A minibinder against a plant AHSA1-like domain

The surface this minibinder covers combines a stretch of beta sheet, where aromatic and aliphatic side chains lie among charged ones, with a tryptophan-bearing loop and part of a helix. It belongs to an Activator of Hsp90 ATPase AHSA1-like N-terminal domain-containing protein from Pentapetalae. The binder has 74 residues and three helices.

Target sequence: MAVSTENAKGEQQGSSYTYWPNLSLPPSALSGIGLELGRRRISINGQTDRIKELLVSVGSVEFPGGKAEISDVSKCAGDAFLVTVRNKKRVGYTYELTLQVKGEWIIGEEKKMVKGHIDIPEFSLGELDDLQMEVRLSEEKDLVHHDKLQVSQNLKLFLQPVREKLLQFEQELKDR

Starting binder: NSESAAELALMVIEIFRQLMNRATKKRKRRRIEYLTKFIEDLKKDIDDEDERRALRKAIKALEKLLKKLDDDDQ

This is the structural model for those sequences.
């Protein structure tokens, strides 16, 4: 058993994770097909900006004891693609997101500003019904443990509005 | 027809390159699995045998790559 570490010596083994295996295409077919490949459009620019726009548009959620909003999308890693074969469109995407959130909580008789982020693990088209979220609080040292748990539970209220906006994004891709 | 099958193979290669760009090892595994499913679904709507064969070869290549990633974790 050979263990290959991330050695940057340029060996073929080290680069095989990003290199496509040979599909047994003749060289002349590769040179001629480039012009027709443009008609199939396989990557869509600007989708990162659209996802960010949609998620910020969620705005705020209100709950007993507070109110929070999505302030930014600090990570949007992924890509979308559109494939047209015989006039039939198919879309796909895979994304991973981090949302910055902030809000006010009434703890005692005092309003406290709490910030955090929501990590959405990588998801692809068709997985929005099973969307996952992990909530992490920033400045947690100003709150006792049970208040931190309550704030985290309140921030999970973003799941449904976020899912709805991502479904809108998915529909927009399908309509292109 | 052999020309349209080559076109599909190049399309798959380009999608693969886009999905692997800047991906971590963990993400590469998920993205290869997703692409494999995408190709399987695409194949369901294709009647041309040359095109279907090209997609089967792409699926096989992706499955070999997944096995390589699994072996590197041992």

All structures here are predicted, and every binding outcome is computed from them rather than measured. Each step mutates the template, meaning the best design so far, and is compared with it.

We begin with E63Q in helix 3, where the binder's Glu63 has no consistent contact with the target. The mutation makes predicted binding no different. Gln63 finds no partner either, so the charge here probably matters little. The binder's Leu10 loses its contact with target Leu30 at no evident cost, and the starting design remains the template.

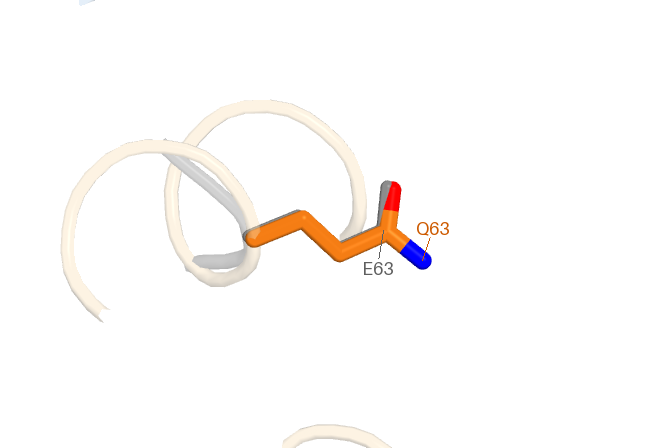
E63Q, with the old side chain gray and the new one orange; target residues, blue in the close-ups, are too distant to appear here. Here and below, any dashes link polar atoms that lie close in one sampled model; the text follows the consensus of the predictions, so the two can differ.

Next comes D41G/L65E. On the binder, Asp41 in helix 2 grazes target Arg90, and Leu65 in helix 3 grazes target Tyr17. Following these mutations, the binder is expected to hold the target about as tightly as the template does. The pose shifts, the Gly41 backbone hydrogen-bonds to Arg90, and Glu65 has no lasting contact. Neither original side chain seems essential, although opposing effects could cancel. The pair is not kept.

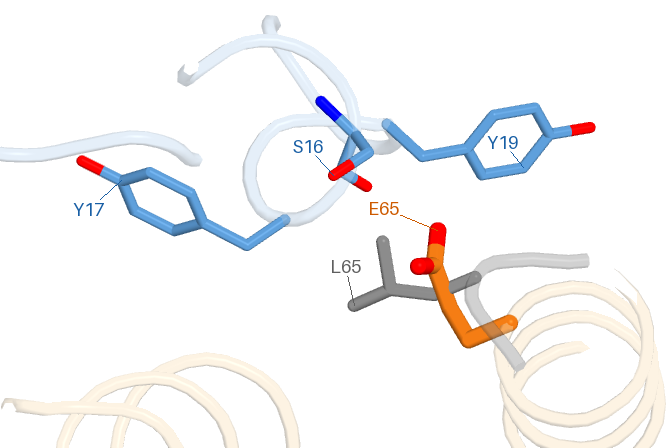
L65E, shown with target Ser16, Tyr17 and Tyr19.

K68E reverses the charge of a helix 3 lysine that just reaches target Tyr17. Once it is in the sequence, predicted affinity is lower, and the lysine stays. The variant cannot be placed reliably on the target, and so faint an original contact does not explain the loss.

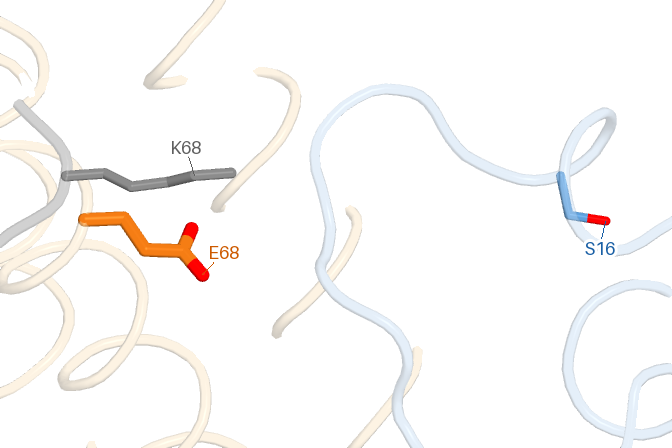
K68E, shown with target Ser16.

R30P/E51N changes two charged binder residues. Arg30 in helix 2 forms salt bridges with target Glu122 and Glu127, while Glu51 in helix 3 pairs with target Arg86. The computed outcome is a large loss of binding, and both mutations are dropped. There is no trustworthy pose to inspect. Neither replacement can form a salt bridge, and proline may also distort the helix, but this step cannot separate those effects.

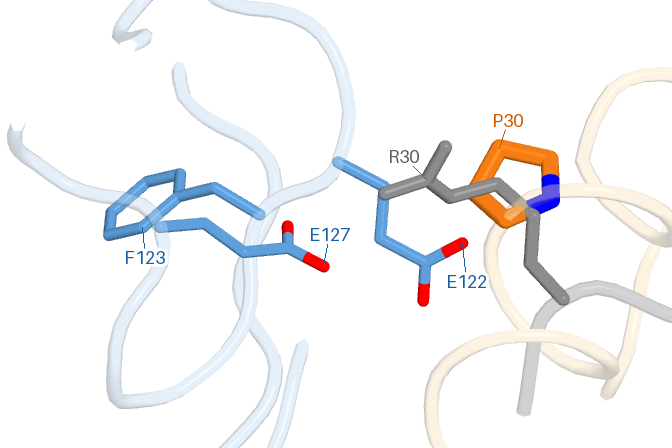
R30P, overlaid on the template's pose, with target Glu122, Phe123 and Glu127.

Y34S shrinks a helix 2 tyrosine that lies against target Phe81 and Ser124 and hydrogen-bonds to the backbone of target Tyr93. The mutation makes modelled binding weaker, so the tyrosine is retained. The variant's placement is uncertain, but serine is presumably too short either to cover the phenylalanine ring or to reach that backbone.

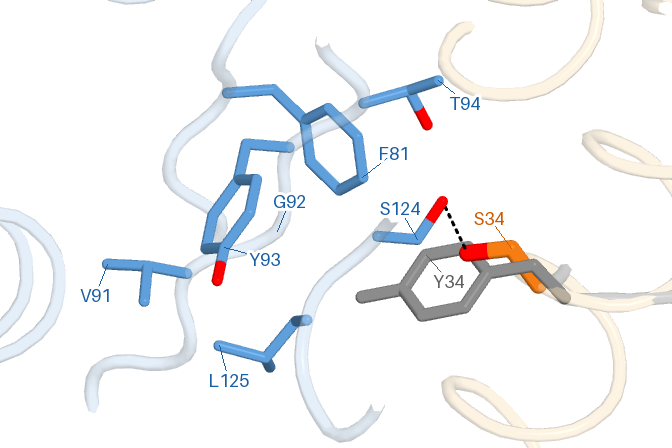
Y34S, with target residues including Phe81, Tyr93 and Ser124.

R27Q replaces a helix 2 arginine that pairs with target Glu96 and rests on target Glu122, while also sitting near the positive charge of target Lys75. Following R27Q, the binder is predicted to bind more tightly, and this variant becomes the template. In a shifted pose, Gln27 hydrogen-bonds to both glutamates, and the binder's Ala61 meets target Trp20, though its Leu10 leaves target Leu30. A neutral amide probably suits this patch of mixed charge because it keeps polar contacts without repelling the lysine.

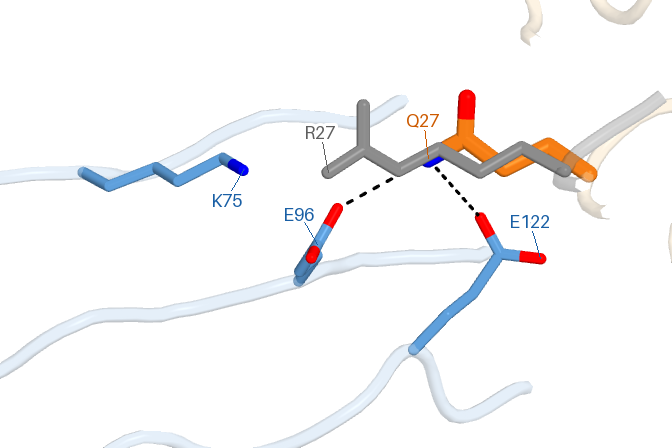
R27Q, shown with target Lys75, Glu96 and Glu122.

R30S/D48G replaces the binder's Arg30, still paired with target Glu122 and Glu127, and its Asp48, a loop residue that brushes target Arg86. With both in the sequence, computed affinity is much lower, and the template stands. No dependable pose emerges. Losing the arginine's salt bridges is a plausible cause, this time without a proline, but glycine could also loosen the loop.

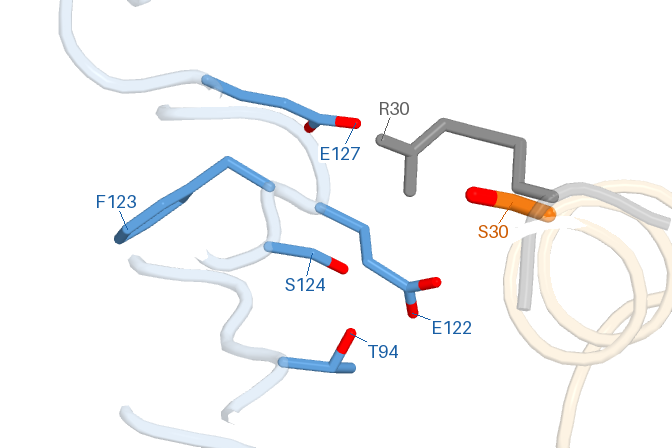
R30S, with target residues including Glu122, Ser124 and Glu127.

L10Q puts an amide in helix 1, where the binder's Leu10 leans on target Ile33. The predicted outcome is a loss of binding, and leucine stays. Gln10 only skims target Leu25, and the helix settles differently: binder Met11 leaves target Val83, and binder Val12 trades target Trp20 for Phe81. The binder's Gln27 also loses its hydrogen bond to target Glu96. Leucine likely helps seat the binder on a nonpolar patch that offers glutamine little.

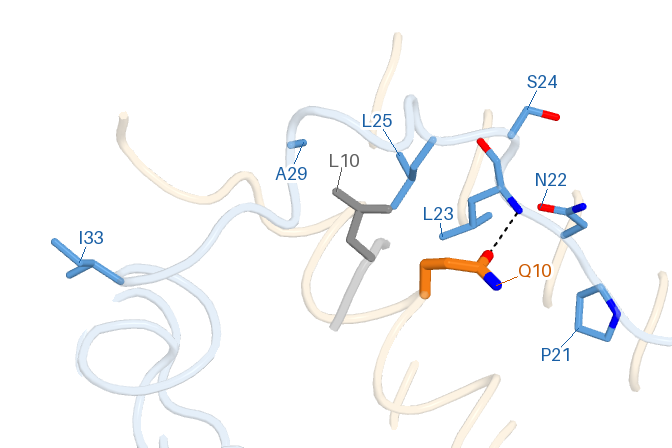
L10Q, with target residues including Leu23, Leu25 and Ile33.

R30K exchanges the arginine facing target Glu122 and Glu127 for lysine. This makes no real difference to predicted binding, and the template keeps arginine. The binder's Lys30 preserves the salt bridge to Glu127 and hydrogen-bonds to the backbone of Glu122. Set beside the proline and serine variants, this suggests that positive charge is what matters here, though each of those carries a second mutation.

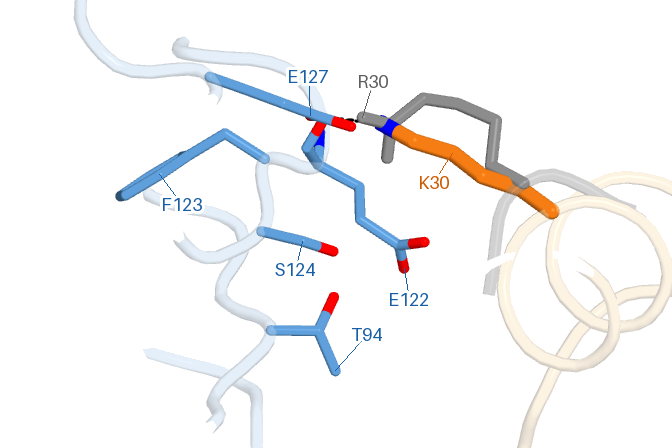
R30K, with target residues including Glu122, Phe123 and Glu127.

Y34W/L42D alters helix 2 at Tyr34, which contacts target Phe81, Tyr93 and Ser124, and at Leu42, which lies along target Arg90. Following the pair, the binder is expected to bind far less tightly, and neither is carried forward. The complex is too uncertain to read. Tryptophan may crowd the tyrosine's site, aspartate may forfeit the leucine's nonpolar packing, or both may contribute.

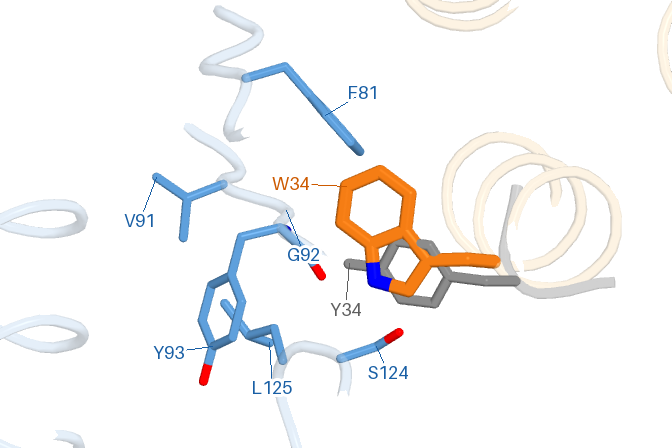
Y34W, overlaid on the template's pose, with target residues including Phe81, Tyr93 and Ser124.

L8F enlarges a helix 1 leucine that lightly touches target Val85. Once phenylalanine is in place, predicted affinity is much lower, so leucine remains. No reliable pose shows why. Perhaps the rigid ring fits poorly against the target's sheet, since a light contact need not mean there is room to spare.

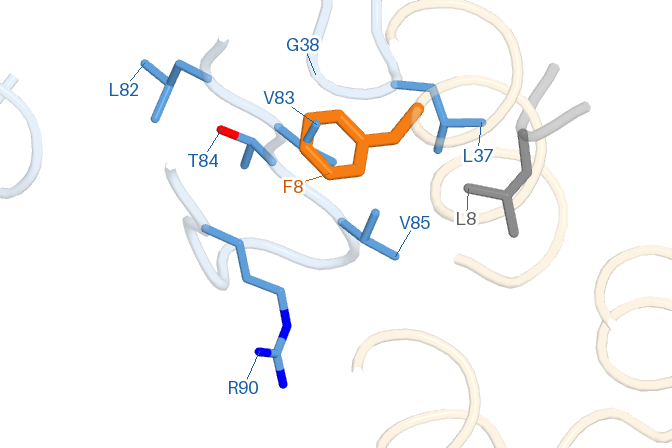
L8F, overlaid on the template's pose, with target residues including Leu37, Val83 and Val85.

Q18L changes a helix 1 glutamine that makes glancing contact with target Ile42, Ile44, Asp79, Ala80 and Phe81. The computed outcome is a large gain in binding, and Q18L joins R27Q in the template. Leu18 nestles against Asp79 and Phe81. As the pose adjusts, binder Leu8 and Met11 close onto target Val85, and binder Ala61 onto target Pro21. Leucine probably suits these largely nonpolar surroundings better than an amide does, and the benefit appears to spread along the helix.

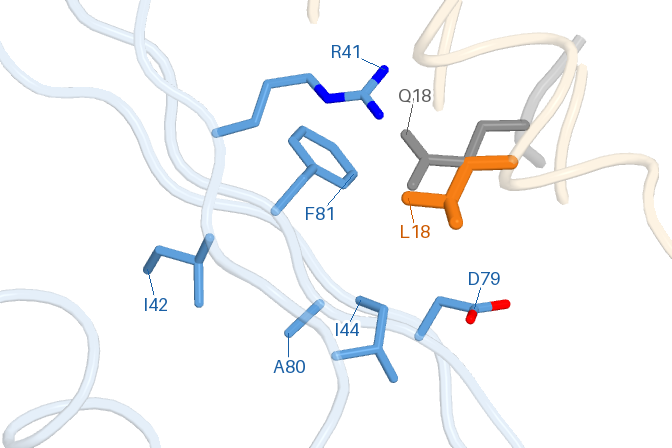
Q18L, with target residues including Ile42, Asp79 and Phe81.

E51K reverses the charge of the binder glutamate paired with target Arg86. It makes predicted binding weaker and is set aside. Lys51 now sits near a like charge, and in the altered pose binder Leu8 and Met11 come off target Val85, while binder Leu42 leaves target Arg90. New packing on target Phe81 and Val83 apparently does not compensate. Turning an attraction into a repulsion is the likely cause.

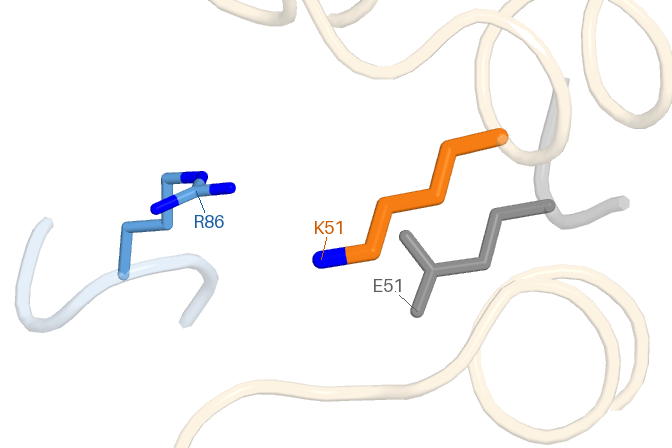
E51K, shown with target Arg86.

D72N neutralizes an aspartate near the end of helix 3 that has no persistent partner on the target. Following D72N, the binder is predicted to bind about as tightly as the template, which stays as it is. The pose moves and binder Ala61 loses target Pro21, but Asn72 is also unengaged, which fits a position of little influence.

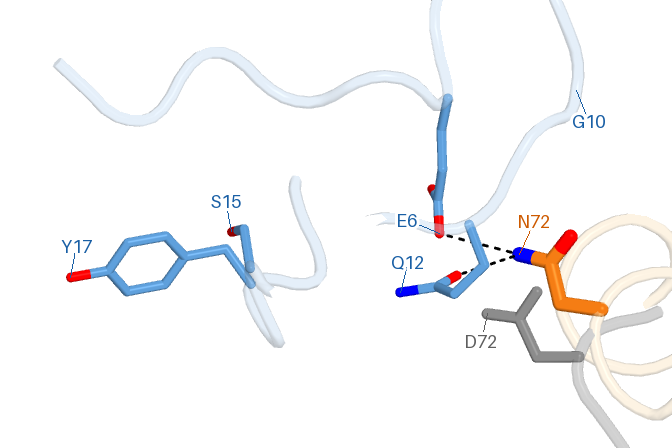
D72N, with target residues including Gln12, Ser15 and Tyr17.

E14D/K68R preserves the charge at both binder positions. Glu14 in helix 1 only brushes target Arg41, and Lys68 has no regular target contact in this template. With the pair in the sequence, modelled affinity is higher, and both are kept. Asp14 now rests against target Ile42, and Arg68 against target Tyr17. The shorter acid may fit more neatly, and arginine's flat guanidinium group often favors aromatic rings, but neither mutation is tested alone, so the gain belongs to the pair.

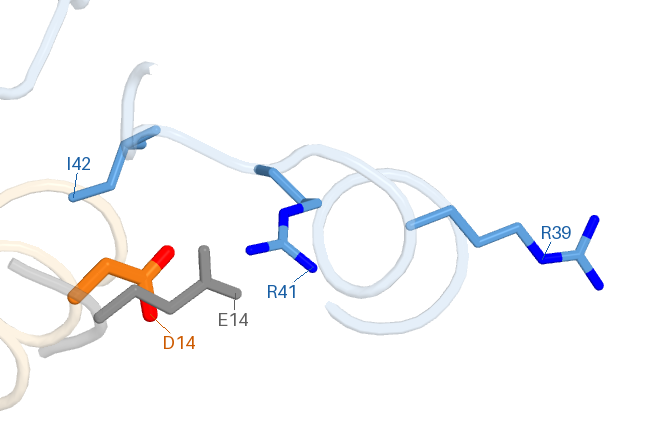
E14D, shown with target Arg39, Arg41 and Ile42.

The best design overall therefore carries E14D/Q18L/R27Q/K68R. It is predicted to bind far better than the starting binder, and its interface is modelled with confidence.

Final binder: NSESAAELALMVIDIFRLLMNRATKKQKRRRIEYLTKFIEDLKKDIDDEDERRALRKAIKALEKLLKRLDDDDQ

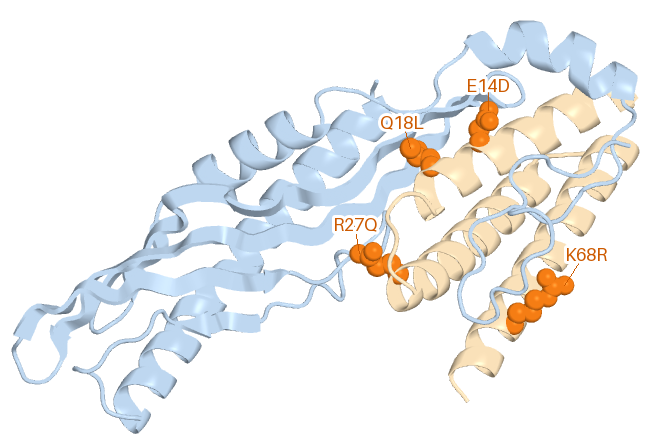
The final complex, with the target pale blue, the binder pale orange and the side chains of E14D/Q18L/R27Q/K68R as orange spheres.

Against this target, the predictions favor a nonpolar core bordered by matched polar groups. Binder Leu8, Met11, Ile15 and Leu18 cover target Phe81, Val83 and Val85, with binder Tyr34 and Phe38 also meeting Phe81 and Leu10 reaching the target's helix. Binder Val12, Ile13, Phe16, Ala58 and Leu62 surround target Trp20, though no step tests them. The preferred binder side chains are leucine at 8, 10 and 18, tyrosine at 34, a neutral hydrogen-bonding group at 27, arginine or lysine at 30, and an acid at 51 facing target Arg86, with Asp14 and Arg68 favored together. The same predictions argue against an aromatic ring at 8, a polar amide at 10 or 18, a small residue at 34, charge reversal at 51 or 68 and, less certainly, removing the positive charge at 30.